Researcher: The target is a DUF2188 domain-containing protein from Rhizobiaceae.

Target sequence: MQTQECLQLHFDVRSGRALLTYGDREYLLPEVYSTKEKAQTAAQHFAWEELGWKHRALDIRGASDVPVWLR

Starting nanobody, numbered sequentially: EVQLVESGGGLVQPGGSLRLSCAASGFSFEYYIMSWVRQAPGKGLEWVATISSSGGTTDYVDSVQGRFTISRDNAKKSLYLQMNSLRAEDTAVYYCARTSAYDISTGRYEEKRGQGTLVTVSS

Predicted structure:
Amino acid sequence: MQTQECLQLHFDVRSGRALLTYGDREYLLPEVYSTKEKAQTAAQHFAWEELGWKHRALDIRGASDVPVWLR
Amino acid sequence: EVQLVESGGGLVQPGGSLRLSCAASGFSFEYYIMSWVRQAPGKGLEWVATISSSGGTTDYVDSVQGRFTISRDNAKKSLYLQMNSLRAEDTAVYYCARTSAYDISTGRYEEKRGQGTLVTVSS
Repeated sequence: MQTQECLQLHFDVRSGRALLTYGDREYLLPEVYSTKEKAQTAAQHFAWEELGWKHRALDIRGASDVPVWLR
Repeated sequence: EVQLVESGGGLVQPGGSLRLSCAASGFSFEYYIMSWVRQAPGKGLEWVATISSSGGTTDYVDSVQGRFTISRDNAKKSLYLQMNSLRAEDTAVYYCARTSAYDISTGRYEEKRGQGTLVTVSS
């Protein structure tokens, strides 16, 4: 059982679109990404900037440290 | 703190040119799509142009296609709009805009805009 919500990214290789889920929230990322890795990086920056991850203590030092799980 | 500061507006005659700039700070500029939107006197906001995070893809409203060029410099965290062949109907306050992801659960997204810069095209 998770004690906190995790970030999950669903990447559609055909369309290049990416859906990020976080708790009850679902976010459609705004670009078409050529690879899942680019979509994952975009999701990390979105969470860092807009979902409060830049204010977390401990091991999150920058956007690239934000744990986004590719599904 | 997210800040977007537009500049470069002014008074210009029809057929003239202006170059607008937007200085961005307080966020990962290079990972966001950016847009120019404008508001003519007494009117609502109108989307003008959008540029991908890398700068490789652009799109324009039909009325400015071929006359306006959106560009960005990610190293300088800056967004630009080159406006050529200006017309009276281009008169508006122009805003630099950062568009966030669409929150499907609430049906909302948030757009951050600067204070705007006024462009007046008049004889």

Modeller: All structures and outcomes here are computed predictions, not measurements, and real binding may differ.

Researcher: What do Phe27Lys and Ser53Arg do to the binder? Phe27 in CDR1 grazes target Glu49, and Ser53 in CDR2 hydrogen-bonds to target Glu31.

Modeller: The mutant is predicted to bind far worse. No reliable pose emerges. Arginine may be too bulky beside target Glu31 despite its favorable charge, but either replacement could be responsible.

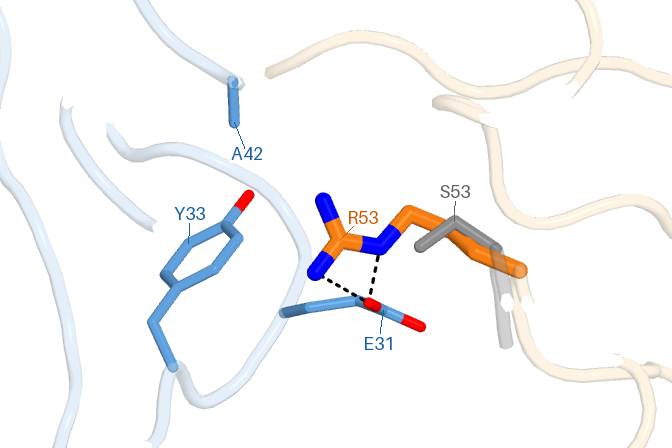
Ser53Arg near target Glu31, Tyr33 and Ala42, with the old side chain gray, the new orange and target residues blue. Only one of the repeated predictions is pictured each time, with dashes for its possible hydrogen bonds; some don't hold up in repeat predictions, and the text doesn't count them.

Researcher: And Asp103Gly? This CDR3 aspartate forms a salt bridge with target Arg25 and rests on target Tyr27.

Modeller: That alone is predicted to be very harmful. The binder cannot be placed confidently, probably because glycine removes those contacts and loosens the loop.

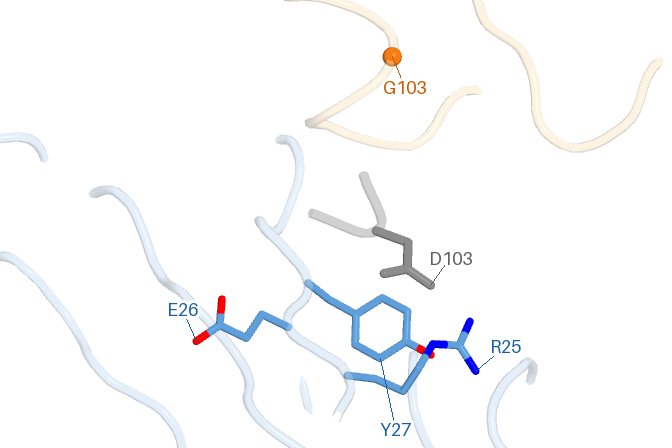
Asp103Gly laid onto the parent's pose, near target Arg25 and Tyr27.

Researcher: What about Tyr31Gln with Ser53His? Tyr31 in CDR1 lies against the target's helical Thr41 and His45, while Ser53 bonds to target Glu31.

Modeller: Binding is far less likely, by the model. No dependable complex forms; losing the aromatic packing or the small hydrogen-bond donor could explain it.

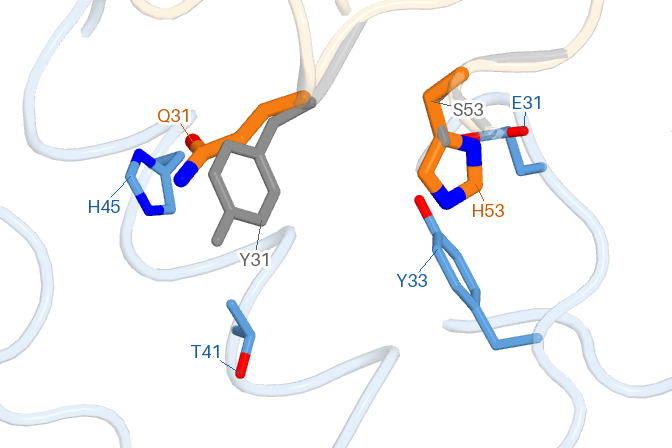
Tyr31Gln and Ser53His laid onto the parent's pose, near target Glu31, Thr41 and His45.

Researcher: Tyr31Lys with Asp103Ala changes that same helix contact and the partner of target Arg25. What follows?

Modeller: Much worse predicted binding, with no trustworthy pose. Alanine, like glycine, cannot form the salt bridge, though losing the ring may also matter.

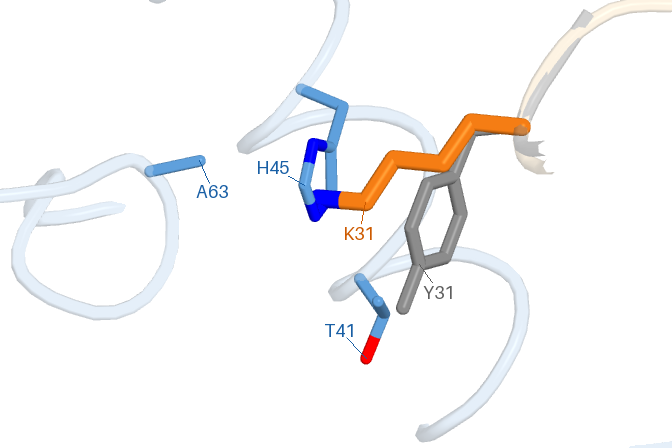
Tyr31Lys laid onto the parent's pose, near target Thr41 and His45.

Researcher: How about Phe27Tyr and Ser28Leu? Phe27 grazes target Glu49, and Ser28 hydrogen-bonds to target His45 and Glu49.

Modeller: The pair is predicted to be harmful. The tyrosine hardly engages. Leucine keeps the backbone bond to target Glu49 and packs against His45, but serine's side-chain bonds disappear, which may contribute.

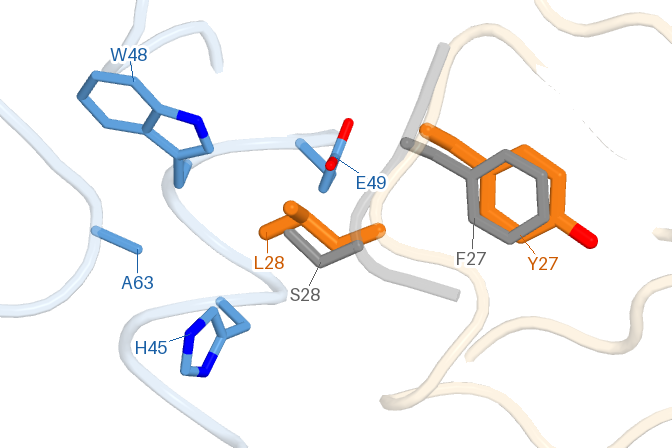
Ser28Leu and Phe27Tyr near target His45 and Glu49.

Researcher: And Tyr102Phe, where the CDR3 backbone pairs with that of target Leu28?

Modeller: It is predicted to be harmless, with no gain, so the parent stays. The bond to the target's strand persists, and the hydroxyl appears dispensable.

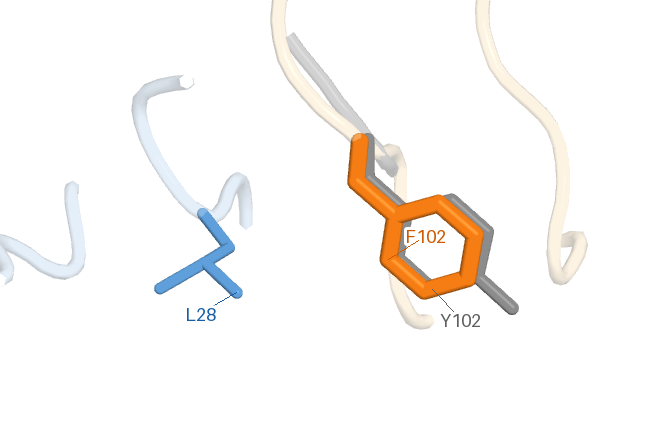
Tyr102Phe beside target Leu28.

Researcher: Ser100 in CDR3 hydrogen-bonds to target Glu50. What does Ser100Arg do?

Modeller: It makes binding far less likely, by the model. No convincing pose remains. The charges are complementary, but arginine probably lacks room.

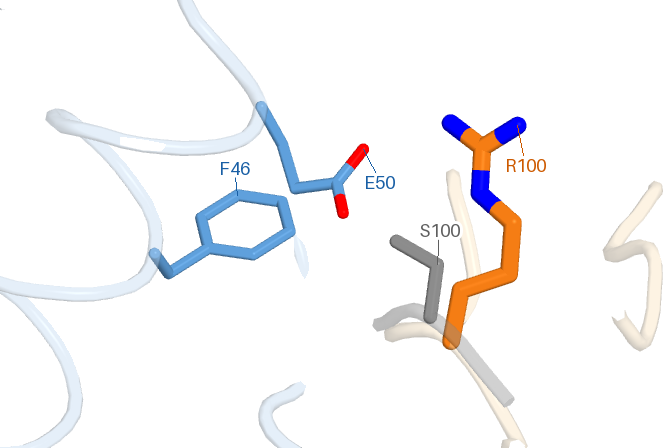
Ser100Arg near target Phe46 and Glu50.

Researcher: What of Ser28Ile alone, at the serine bonding to target His45 and Glu49?

Modeller: Predicted binding is about the same, and the parent is kept. Isoleucine leans on target Glu49, while binder Tyr31 shifts from target Thr41 toward Glu49 and Ala63. Serine's bonds therefore seem replaceable, and their loss cannot fully explain the leucine mutant.

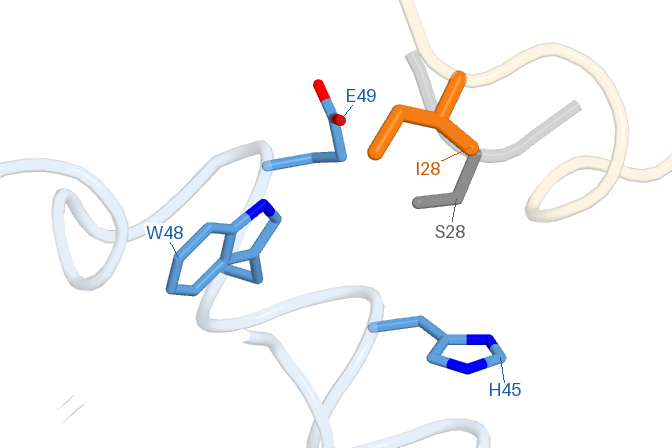
Ser28Ile near target His45, Trp48 and Glu49.

Researcher: And Ser53Asn with Tyr102Ile, at the residues bonding to target Glu31 and Leu28?

Modeller: Together they are predicted to be very harmful. Isoleucine preserves the backbone pairing, but asparagine touches target Glu31 without hydrogen bonding. That loss is a plausible cause, though the missing ring could also count.

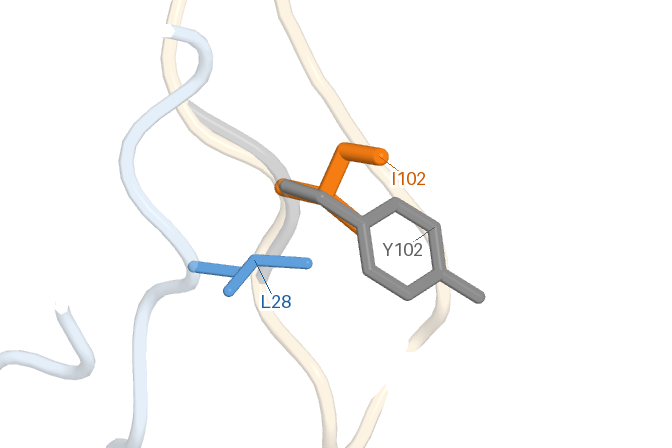
Tyr102Ile beside target Leu28.

Researcher: What about Phe27Tyr with Tyr32Val? Phe27 skims target Glu49; Tyr32 in CDR1 packs against target Glu49 and Glu50, hydrogen-bonding to the latter.

Modeller: This mutant is predicted to bind worse. The new tyrosine reaches target His45, Glu49 and Ala63, but valine makes no lasting contact. It is probably too short to reach the helix.

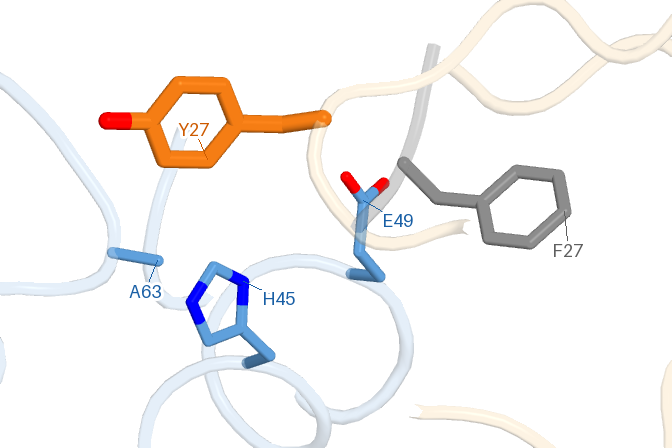
Phe27Tyr near target His45, Glu49 and Ala63, with the parent laid onto the new pose.

Researcher: Ser100Lys and Asp103Phe replace the partners of target Glu50 and Arg25. How do they fare?

Modeller: The model makes binding much less likely and settles on no clear pose. Crowding at binder position 100 and a lost salt bridge would both fit the earlier mutants.

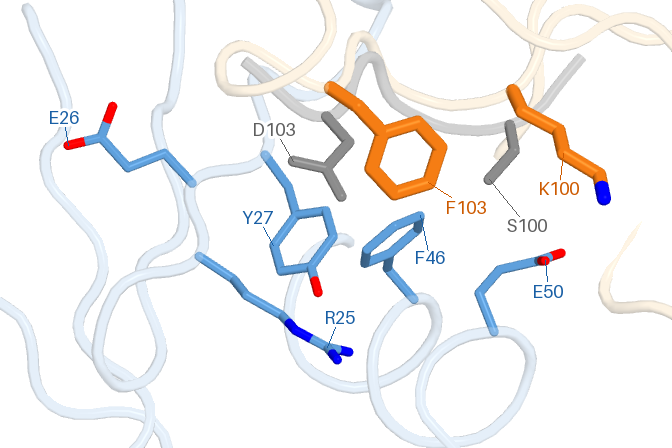
Asp103Phe and Ser100Lys near target Arg25, Tyr27, Phe46 and Glu50.

Researcher: And Glu110Val? This CDR3 glutamate has no consistent target contact.

Modeller: It is predicted to be helpful, and the mutant becomes the parent. Valine packs against target Phe46 and Glu50, and binder Ser100 and Ala101 gain packing on target Phe46 and Tyr27, although binder Ser28 loses contacts. A nonpolar group likely suits this aromatic patch better than a negative charge near target Glu50.

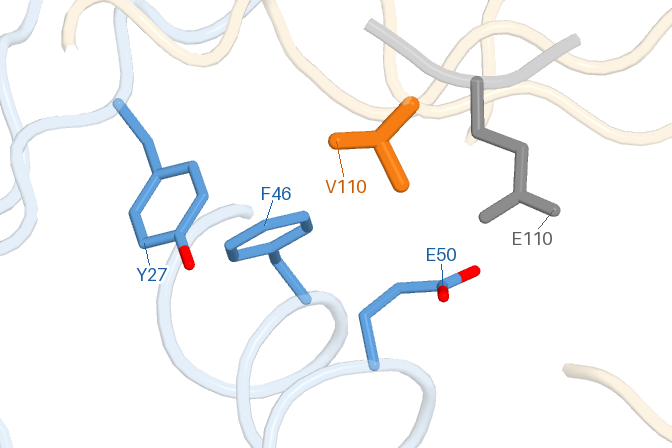
Glu110Val near target Tyr27, Phe46 and Glu50.

Researcher: Binder Ser100 now sits against target Phe46. What about Ser100Met?

Modeller: It is predicted to bind worse than the new parent. Methionine touches target Phe46, Glu49 and Glu50, yet the wider contact brings no benefit. As with arginine and lysine, size may be the problem.

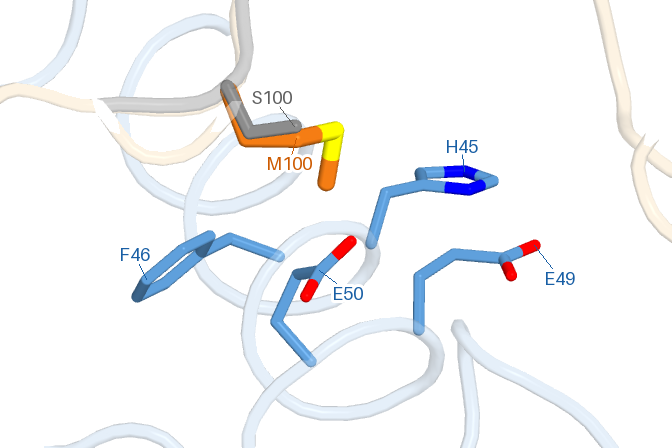
Ser100Met near target Phe46, Glu49 and Glu50.

Researcher: And Ser28Asp with Ser52Arg? Ser28 now only brushes target His45 and Glu49, as Ser52 in CDR2 does target Glu31.

Modeller: The combination is predicted to be harmful. Aspartate meets target His45, and arginine lies against target Glu31 without a salt bridge. Repulsion from target Glu49 or crowding is possible, but the contacts don't settle it.

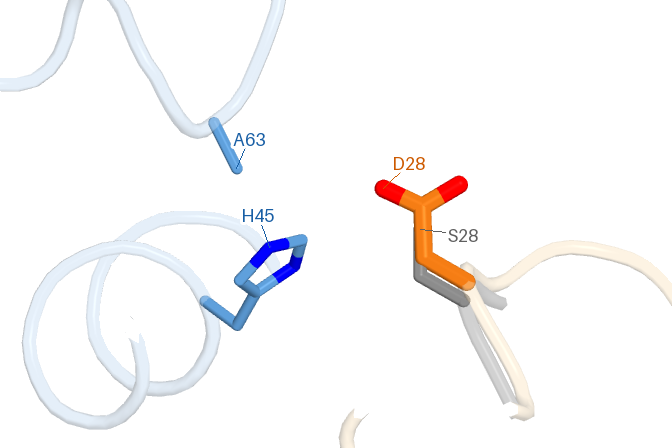
Ser28Asp near target His45 and Ala63.

Researcher: What do Ile33Leu and Ser100Ala do? Ile33 in CDR1 covers the target's loop at Pro30 and Glu31, and Ser100 touches target Phe46.

Modeller: Binding is more likely, by the model, and both enter the parent. Each keeps its contacts, and binder Val110 now also reaches target Tyr27. Small, nonpolar alanine plausibly suits the aromatic surface, but leucine may share the credit.

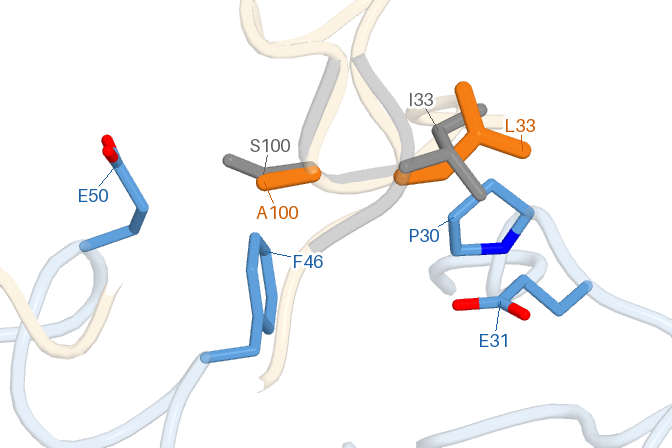
Ser100Ala and Ile33Leu near target Pro30, Glu31 and Phe46.

Researcher: How about Phe27Ser and Ile104Val? Phe27 now rests on target Glu49; Ile104 in CDR3 packs against target Glu26 and pairs with its backbone.

Modeller: They are predicted to be harmless, but bring no gain and aren't kept. Serine hydrogen-bonds to target Glu49, and valine preserves isoleucine's contacts. Binder Ser28 regains target His45 as binder Tyr32 loses it, perhaps an even trade.

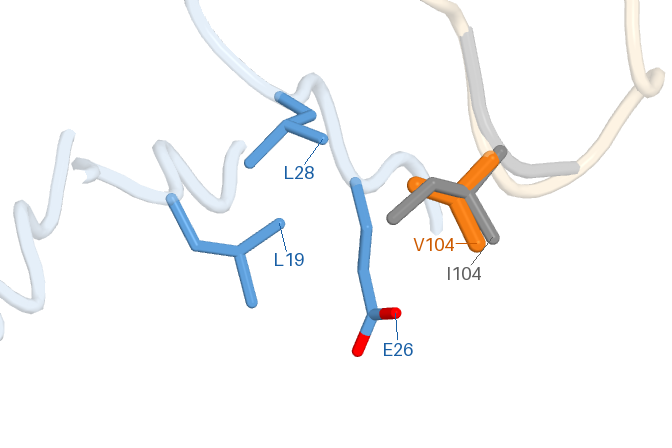
Ile104Val near target Leu19, Glu26 and Leu28.

Researcher: And Tyr32Phe with Ser105Asn? Tyr32 now packs against target His45 and Glu49 and bonds to the histidine's backbone; Ser105 in CDR3 scarcely reaches target Glu26.

Modeller: This mutant is predicted to bind better and becomes the parent. Phenylalanine retains the packing without the hydroxyl, while asparagine hydrogen-bonds to the backbone of target Glu26. That may secure the strand pairing, though neither replacement is isolated.

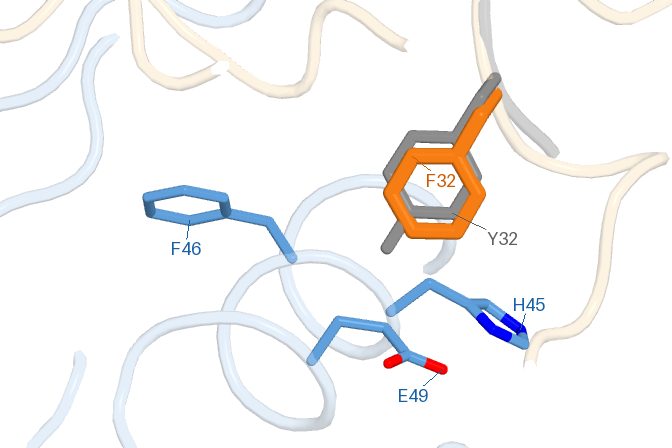
Tyr32Phe near target His45, Phe46 and Glu49.

Researcher: What about Ala101Pro and Val110Phe? Both old residues touch target Tyr27 and Phe46, and the valine also meets target Glu50.

Modeller: Predicted binding is far worse. Phenylalanine keeps valine's partners, proline trades target Tyr27 for Leu29 and Pro30, and binder Ala100 leaves target Phe46. Binder Arg98 also loses its salt bridge to target Glu49. Rigidity, bulk or both may distort CDR3.

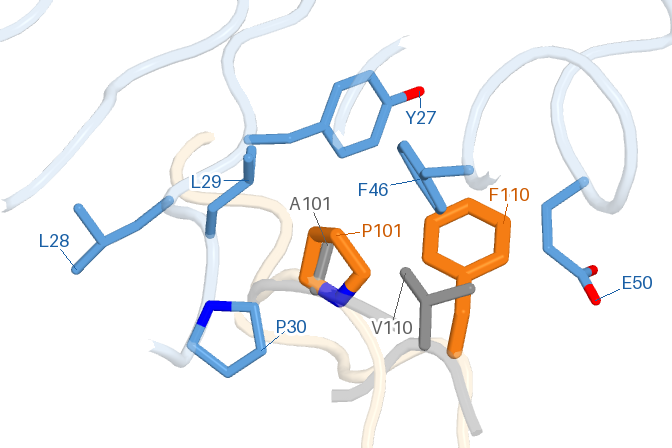
Ala101Pro and Val110Phe near target Tyr27, Leu29, Pro30 and Phe46.

Researcher: And Phe27Arg with Asp103Arg? In this parent, Phe27 just grazes target Glu49, and Asp103 lies against target Tyr27.

Modeller: They are predicted to be harmful, so the parent stands. Binder Arg27 hardly engages, while Arg103 keeps the packing but presses close to target Arg25. Repulsion between those positive charges is a likely contributor.

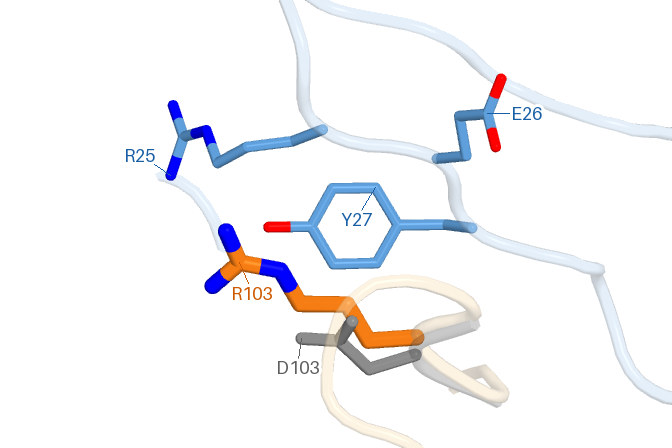
Asp103Arg near target Arg25, Glu26 and Tyr27.

Researcher: Which design is best overall?

Modeller: The one carrying Tyr32Phe, Ile33Leu, Ser100Ala, Ser105Asn and Glu110Val. It is predicted to bind far better than the starting nanobody, with a confidently modelled interface.

Final sequence: EVQLVESGGGLVQPGGSLRLSCAASGFSFEYFLMSWVRQAPGKGLEWVATISSSGGTTDYVDSVQGRFTISRDNAKKSLYLQMNSLRAEDTAVYYCARTAAYDINTGRYVEKRGQGTLVTVSS

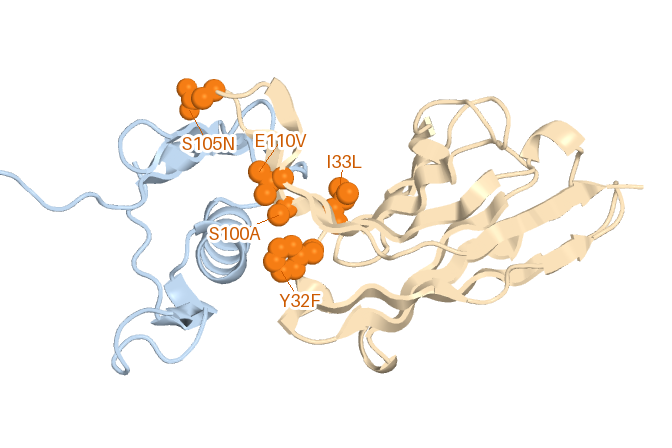
The final complex, with the target pale blue, the binder pale orange and replaced side chains as orange spheres.

Researcher: What does this target want from a binder?

Modeller: The predictions favor compact nonpolar residues on target Tyr27 and Phe46: alanines at binder positions 100 and 101, and valine at 110. Binder residues 102 and 104 pair with the target's strand through their backbones and tolerate conservative replacements, with Asn105 bonding alongside. Aspartate is preferred at binder position 103, near target Arg25.

Against the target's helix, they favor rings at binder positions 31 and 32, with binder Arg98 and Lys112 meeting the acidic patch of target Glu49 and Glu50. At the target's Pro30 and Glu31 loop, binder Leu33 supplies packing and Ser53 hydrogen bonds.

They argue against long side chains at binder position 100 and, less directly, against enlarging Ser53, shortening residue 32 to valine, placing positive charge at 103, or combining proline at 101 with phenylalanine at 110. An opposite charge alone does not seem enough when the side chain lacks room.